Design review: a minibinder for ribonuclease VapC

A tyrosine, its aromatic ring tipped with a hydroxyl, marks one end of this site on ribonuclease VapC from Betaproteobacteria. A lysine and a glutamate lie beside it, and beyond them runs a helical surface of leucines and valine edged with glutamines. All structures and binding outcomes here come from computation rather than measurement.

Target sequence: MAARSFIDTNVLVYAQASDAPTKQRAALAVLKRLYEGAEGVLSTQVLQEYCNVALKKLRLPAQQVRVQLDLYEQFEVIQVTPAIIRVGLDLHQTRSVSFYEALILASAQTAGCGVLFSEDLNTGEVIGGVRIVNPFADL

Starting binder, 85 residues: MREMTREEKILEAILLAARLALRALDKMDEAEEKGDEETFEEGKREFEEYMEALEEILDEHPEQYPFYRAFAEIHRYRFERFFKR

Predicted starting complex, target first:
Amino acid sequence: MAARSFIDTNVLVYAQASDAPTKQRAALAVLKRLYEGAEGVLSTQVLQEYCNVALKKLRLPAQQVRVQLDLYEQFEVIQVTPAIIRVGLDLHQTRSVSFYEALILASAQTAGCGVLFSEDLNTGEVIGGVRIVNPFADL
Amino acid sequence: MREMTREEKILEAILLAARLALRALDKMDEAEEKGDEETFEEGKREFEEYMEALEEILDEHPEQYPFYRAFAEIHRYRFERFFKR
């Protein structure tokens, strides 16, 4: 059975972080490995959050963000559905996660991902059958 | 009229080459699905041209654009899959 790994927004943001080159290299290595293995999954929420950070905080021109989206859309992109939102509410209610973190987990769970790559949650923790891996933990 | 800096010109050239290389790959996907061999070969030539242009720029600045280096590597992998059956 093919492995599936969900990619959180912060991995996409660090792929652009020239001011944090060690984390940038780690993020890019994860993305390359997941693409080559056909394992990477992300959601429209991840893409929306990335665009907001890229435009508002990184102040990138839209032309550059379009090229970045072209790369990120090479992964499997799932839609955040009302069913995913309800799973996210359940996770938020029963776990110590913010609602938008719960939506990321809900998307990963619904997509059948065994792993979520994220800096924002505790590495090694398993929530809803999804193991959290922080690719930046040992940097 | 504001003049572009050298770094802005380099980045704009990278973005253009990257976009055109990606469009060539998309053309190859669509052509293969339709069995359109002429368009497929056109896309292959375009990809090789634009990807070589991108890689030449990146090689002149070997540590400065790691995202676009990864972009090039991922899209070379995608290109090679057309020929690995």

The binder's third helix runs along the site, from its Phe67 near target Ala15 to its Arg81 at target Tyr35. Its first helix sets Leu15 against target Gln64 and Val67, and Leu22 against target Asp70. Each candidate changes binder residues in the baseline, the best design so far, and is compared with it.

Candidate 1. Following Phe67Tyr, the complex is predicted to show impaired binding. The new ring still meets target Gln16, Gln68, Leu71 and Tyr72 but loses Ala15, and binder Pro66 leaves target Gln24. The added hydroxyl may be hard to accommodate without shifting the ring. The starting design remains the baseline.

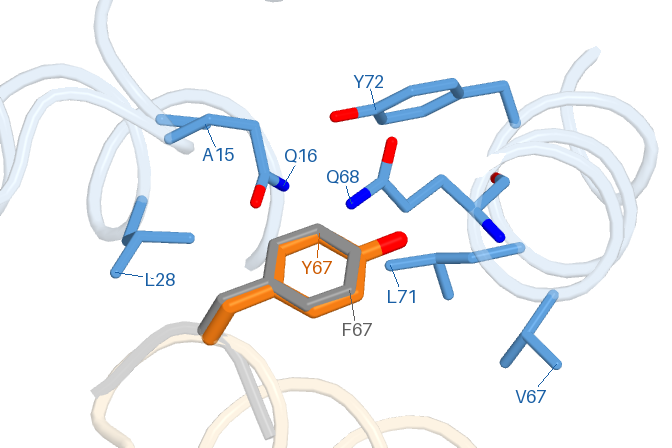
Phe67Tyr near target Ala15, Gln16, Leu71 and Tyr72, with the old side chain gray, the new one orange and target residues blue. In every panel, a dashed line is a polar contact in that particular model; some don't hold up in repeat predictions, and the text doesn't count them.

Candidate 2. The likely effect of Lys34Leu is that modelled binding gets neither stronger nor weaker. This first-helix position makes no lasting contact with the target as either residue, which may be why trading a charge for a hydrocarbon matters little. The change is not kept.

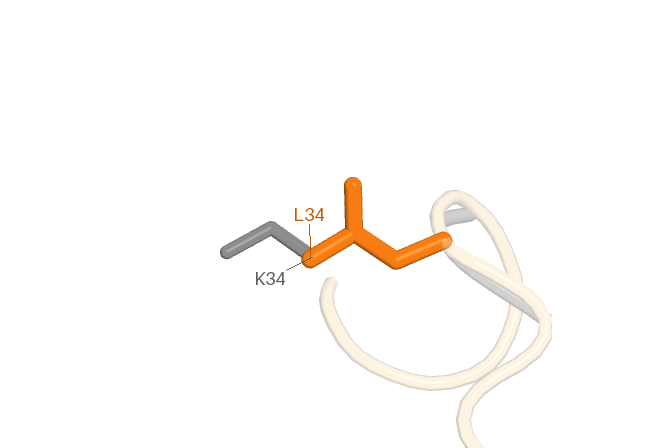
Lys34Leu, with no target residue close enough to draw.

Candidate 3. Tyr68Met/Tyr77Asn probably impairs binding, according to the prediction. Binder Met68 rests on target Val67, which the tyrosine only grazes. Binder Asn77 hydrogen-bonds to target Glu36 but gives up the ring's packing against Tyr35 and Glu36, and contacts with target Ala15 and Leu28 also lapse. Lost nonpolar cover is a plausible cause, though the two changes cannot be separated. Both are dropped.

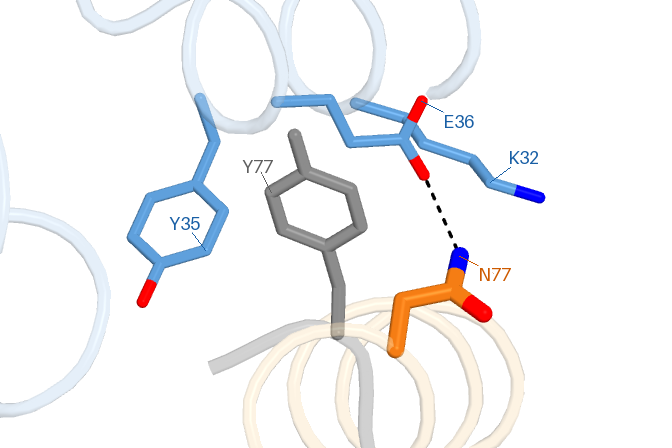
Tyr77Asn beside target Lys32, Tyr35 and Glu36.

Candidate 4. The Leu22Ile/Phe67Ala variant is expected to bind far more weakly than the baseline. Binder Leu22 ordinarily lies on target Asp70, while Phe67 reaches between target Ala15, Gln16, Leu71 and Tyr72. Alanine removes that ring, but the variant cannot be placed reliably on the target, so there are no new contacts to explain the loss. Neither change is kept.

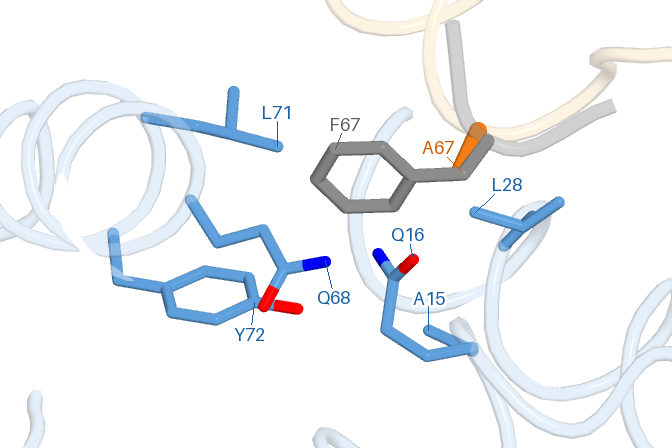
Phe67Ala among target Ala15, Gln16, Leu71 and Tyr72.

Candidate 5. Following Phe67Ile/Ile74Val/Arg81Met, computed binding is greatly impaired. The changes remove the binder's ring at 67, shorten the side chain lying against target Lys32, Tyr35 and Leu71, and take away a hydrogen-bond donor to Tyr35. No trustworthy bound arrangement emerges, and the blame cannot be divided. The baseline stands.

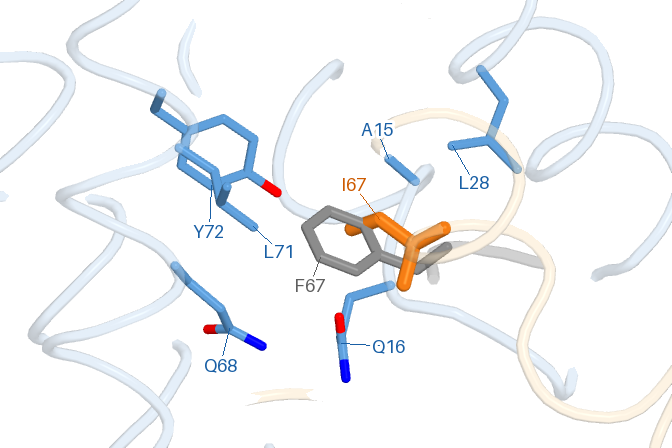
Phe67Ile near target Ala15, Gln16, Gln68 and Leu71.

Candidate 6. The predicted effect of Leu22Ile/Phe71Met is that binding gets stronger. Binder Ile22 keeps the contact with target Asp70 and also reaches Gln74, while binder Met71 covers target Val67 and Leu71 as the phenylalanine does. A flexible methionine may fit this nonpolar patch better than a rigid ring, but either change could supply the gain. Both enter the baseline.

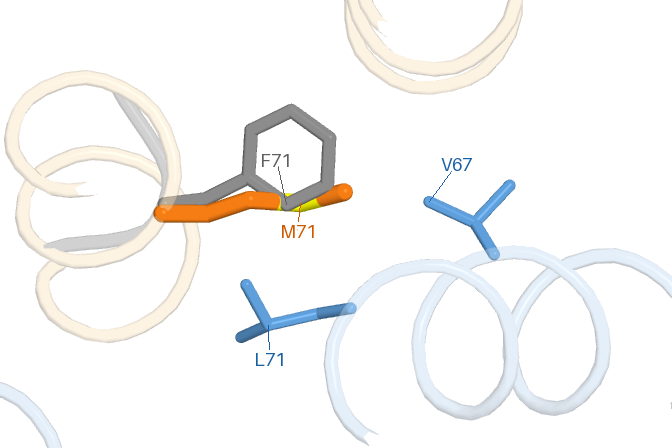
Phe71Met against target Val67 and Leu71.

Candidate 7. Met71Lys/Arg81Leu is predicted to impair binding severely. Lysine brings a charge to the position facing target Val67 and Leu71, and leucine cannot replace the arginine's hydrogen bond to target Tyr35. Either could be costly, but this is inference from chemistry, since the variant's position on the target is uncertain. Both are discarded.

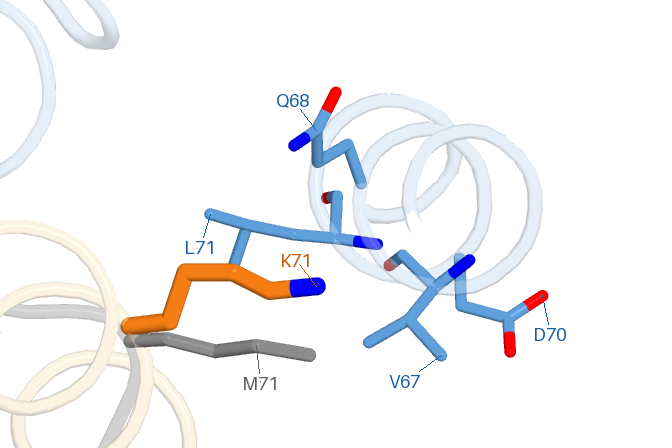
Met71Lys laid onto the earlier design's pose, near target Val67, Asp70 and Leu71.

Candidate 8. The Tyr77Ile variant is expected to show stronger binding than the baseline. Isoleucine still lies against target Tyr35 and Glu36, though the tyrosine's hydrogen bond to the Glu36 backbone goes. Binder Arg81 gains a hydrogen bond to the backbone of target Tyr35. A compact hydrophobic side chain may preserve the useful packing while letting that arginine settle closer. Ile77 is carried forward.

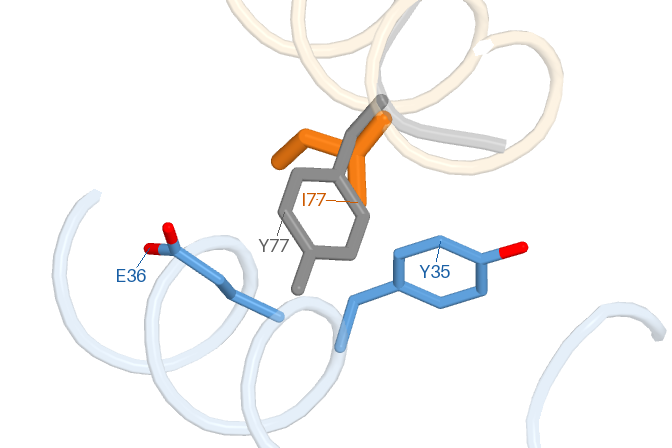
Tyr77Ile beside target Tyr35 and Glu36.

Candidate 9. Following Phe67Thr/Met71Val/Arg81Leu, the modelled complex shows much poorer binding. Binder Thr67 hydrogen-bonds to target Gln24 and the Ala15 backbone but no longer reaches target Gln68, Leu71 or Tyr72. Binder Val71 loses target Val67, and Leu81 only brushes target Tyr35, without the arginine's hydrogen bonds. The new polar contacts apparently cannot offset losses spread along the helix. None of the changes is kept.

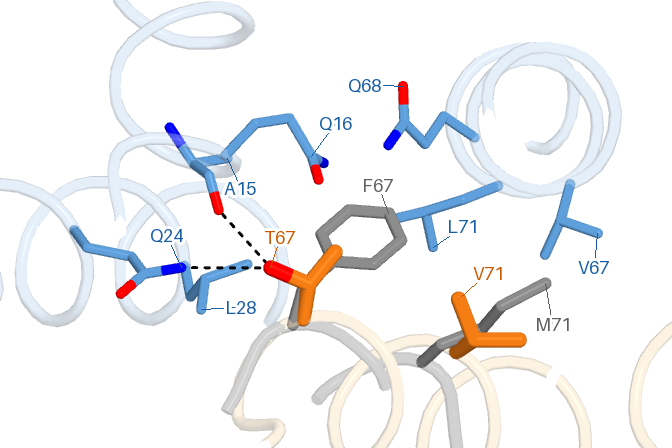
Phe67Thr/Met71Val near target Ala15, Gln24, Val67 and Leu71.

Candidate 10. The expected effect of Leu11Asn/Ile22Leu/Ile77Phe is that binding gets much weaker. Binder Asn11 loses a faint contact with target Gln64, Leu22 meets target Asp70 and Gln74, and Phe77 still covers target Tyr35 and Glu36. Elsewhere, binder Arg19 loses a salt bridge to target Asp70, and Arg81 its bond to the Tyr35 backbone. That bond is absent with either aromatic residue at 77, suggesting that a ring hinders the arginine, although this candidate isolates no change. The baseline holds.

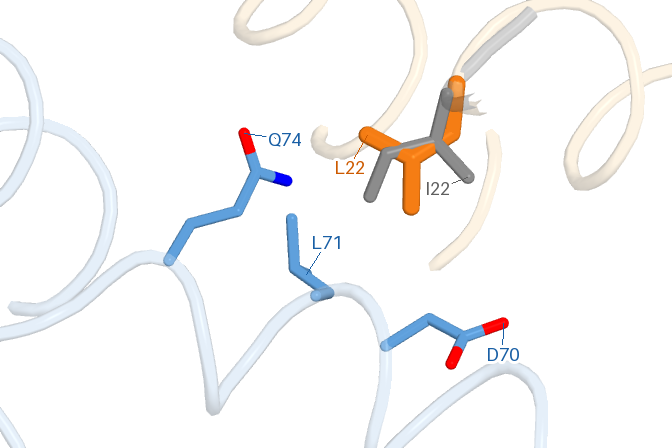
Ile22Leu beside target Asp70, Leu71 and Gln74.

Candidate 11. Ala70Pro/Glu73Asp probably weakens binding, as modelled. Binder Pro70 still touches target Leu28 and Asp73 keeps the salt bridge to target Lys32, but binder Met71 slips off target Val67. The contacts at the changed positions explain little. Proline lacks a backbone amide hydrogen and aspartate favors helices less than glutamate, so the third helix may be disturbed. Both changes are dropped.

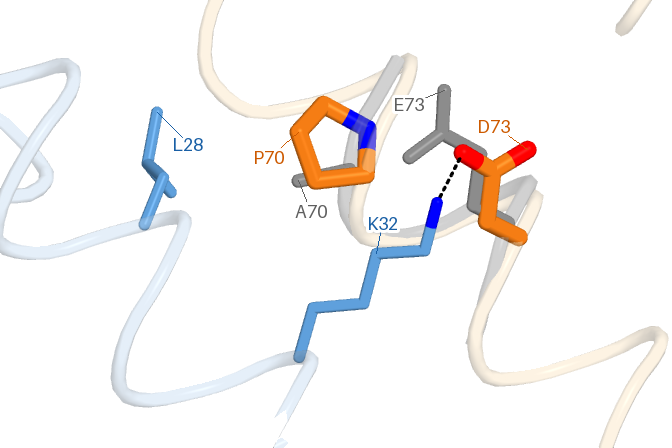
Ala70Pro/Glu73Asp facing target Leu28 and Lys32.

Candidate 12. The Ile22His/Ala70Thr/Glu73Tyr variant is predicted to bind more strongly than the baseline. Binder His22 stays on target Asp70 and hydrogen-bonds to Gln74, while Thr70 touches target Lys32 as well as Leu28. Binder Tyr73 gives up the salt bridge to Lys32 but lies along that side chain and target Glu36, hydrogen-bonding to the latter. Broader packing and new hydrogen bonds seem to outweigh the loss of this bridge and of the one from binder Arg19. All three changes join the baseline, their separate shares unknown.

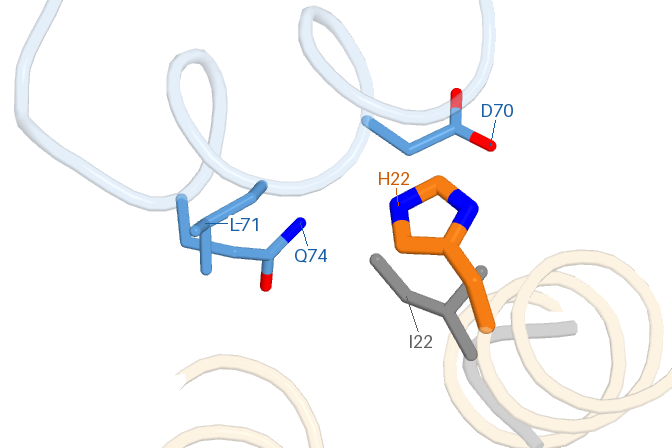
Ile22His beside target Asp70, Leu71 and Gln74.

Candidate 13. Following Phe67Ala/Ile74Tyr, predicted binding falls sharply. Binder Ala67 hardly reaches the target. Binder Tyr74 keeps the isoleucine's contacts with target Tyr35 and Leu71 and adds Leu31 and Lys32, including a backbone hydrogen bond, but binder Arg78 loses its hold on target Gln74. The bulky ring may displace neighboring interactions, though this pair alone cannot distinguish that from the loss of Phe67. Neither change is kept.

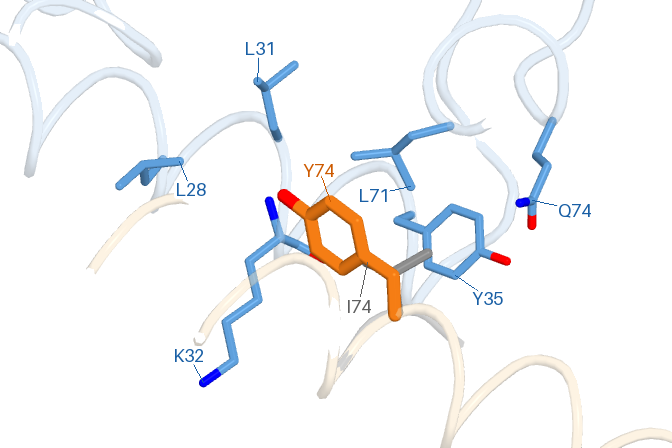
Ile74Tyr among target Leu31, Lys32, Tyr35 and Leu71.

Candidate 14. The computed effect of Thr70Leu is that binding stays about the same. Leucine retains target Leu28 and Lys32 and extends to Leu31, while binder Arg81 loses its bond to the backbone of target Glu36. The position appears to have room for a larger side chain without rewarding it. Thr70 stays.

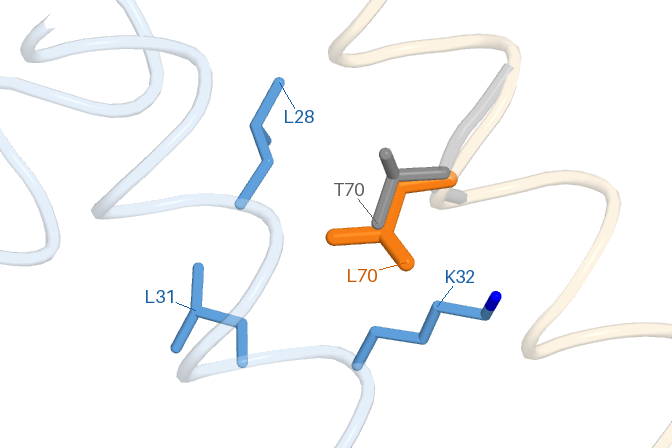
Thr70Leu against target Leu28, Leu31 and Lys32.

Candidate 15. Leu11Met/Phe67Ser/Tyr73Glu probably makes little difference to predicted binding. Binder Met11 skims target Gln64, as the leucine does. Binder Ser67 replaces the ring's packing with a hydrogen bond to target Gln16 and a contact with Leu28, and Glu73 restores the salt bridge to target Lys32 while leaving Glu36. Binder Tyr68 gains hydrogen bonds to target Gln64 and Gln68, so polar contacts may compensate for the missing rings. The baseline is unchanged.

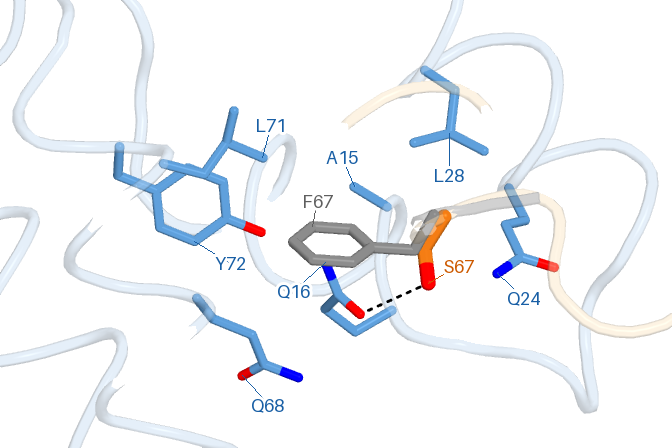
Phe67Ser near target Gln16, Gln24, Leu28 and Gln68.

Candidate 16. The Ile14Val variant is expected to bind on par with the baseline. Neither side chain at this first-helix position engages the target steadily, so removing a methyl group presumably leaves the interface alone. Ile14 is retained.

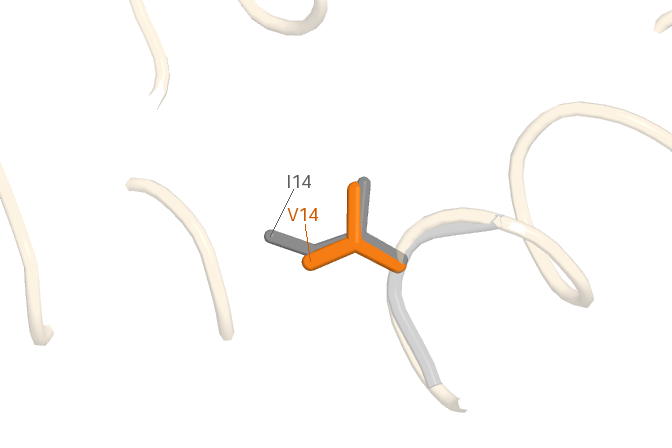
Ile14Val, with no target residue near enough to show.

Candidate 17. Following Leu15Ala/Tyr73Arg, the complex shows weaker computed binding. Binder Leu15 rests on target Gln64 and Val67, whereas alanine only grazes Val67. Binder Arg73 loses target Glu36 and puts a positive charge beside target Lys32. Reduced packing and charge repulsion are both plausible causes, and neither change is kept.

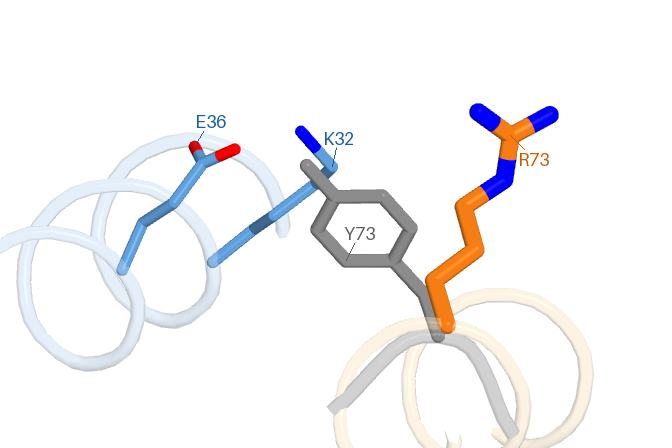
Tyr73Arg beside target Lys32 and Glu36.

Candidate 18. The likely effect of Ala18Leu/Tyr73Glu/Ile77Lys is that modelled binding gets far weaker. Binder Leu18 reaches target Leu71 from the first helix, while binder Met71 loses target Val67. Binder Glu73 again exchanges target Glu36 for a salt bridge to Lys32, and Lys77 touches Glu36 but leaves target Tyr35. Because Glu73 is tolerated in candidate 15, crowding at 18 or lost packing at 77 seems the likelier cause. The baseline stands.

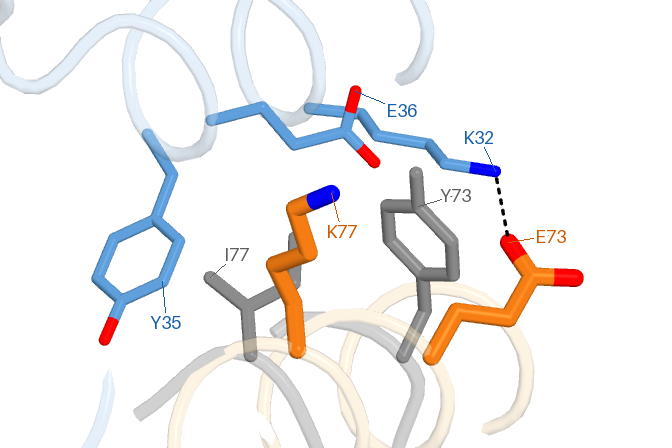
Tyr73Glu/Ile77Lys near target Lys32, Tyr35 and Glu36.

Candidate 19. Phe67Ala is predicted to make essentially no difference to binding. The ring's packing gives way to glancing contacts with target Ala15, Gln16, Gln24 and Leu28. Binder Tyr68 gains a hydrogen bond to target Gln64, and binder His75 replaces His22 in bonding to target Gln74. The ring thus seems dispensable in this baseline, which points to Tyr74, alone or combined with Ala67, as the trouble in candidate 13. The starting design may depend on the ring more, as candidate 4 suggests. Phe67 stays.

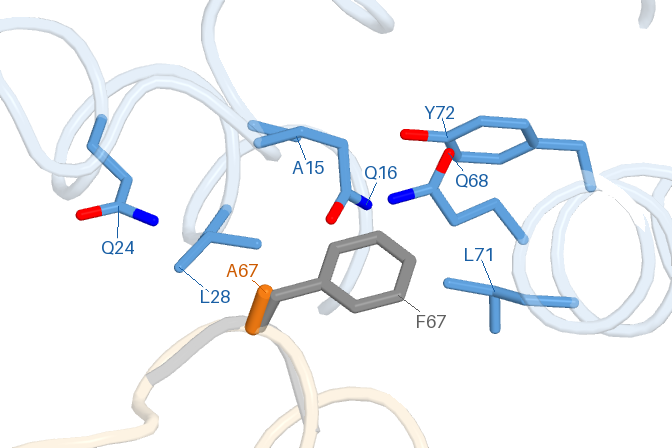
Phe67Ala near target Ala15, Gln16, Gln24 and Leu28.

The best design is candidate 12, which differs from the start by Leu22His/Ala70Thr/Phe71Met/Glu73Tyr/Tyr77Ile. It is predicted to bind far better than the starting binder, and its interface is modelled with confidence.

Final sequence: MREMTREEKILEAILLAARLAHRALDKMDEAEEKGDEETFEEGKREFEEYMEALEEILDEHPEQYPFYRTMAYIHRIRFERFFKR

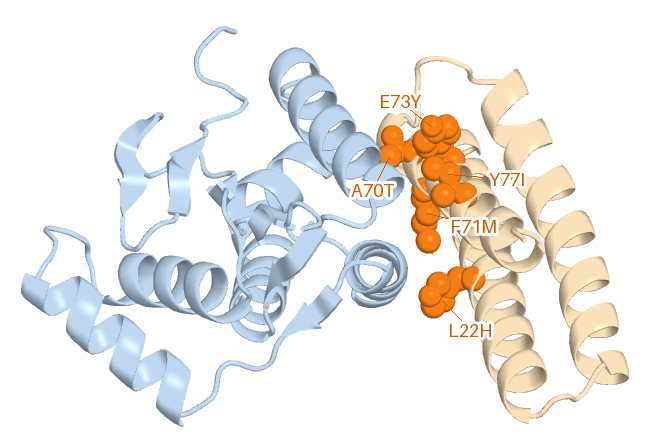
The whole final complex, with the target pale blue, the binder pale orange and the side chains that differ from the start as orange spheres.

The predictions favor a binder helix that covers target Leu28, Val67 and Leu71 and surrounds target Tyr35. Around that tyrosine, they favor compact hydrophobic side chains, isoleucine at binder positions 74 and 77, with Ile77 the only improvement traced to a single change. Binder Arg78 and Arg81 add hydrogen bonds to target Gln74, to Tyr35 and to the nearby backbone. Every candidate lacking Arg81 fares far worse, though always with other changes present.

Over target Val67 and Leu71, the favored design has nonpolar cover from binder Leu15 and Met71. At the polar edges it uses side chains that both pack and hydrogen-bond: binder His22 at target Asp70 and Gln74, and binder Tyr73 at target Lys32 and Glu36. The evidence for these comes from grouped changes. Binder position 70 accepts threonine or leucine, and position 67 accepts phenylalanine or, in the final design, alanine.

The predictions argue directly against tyrosine at binder position 67, at least in the starting design. Less directly, they disfavor a bulky ring at 74, lysine at 71, aromatic or polar residues at 77, arginine at 73, proline at 70, a smaller residue at 15 and a larger one at 18. Added contacts alone do not ensure better predicted binding, so a change is best judged together with what its neighbors lose.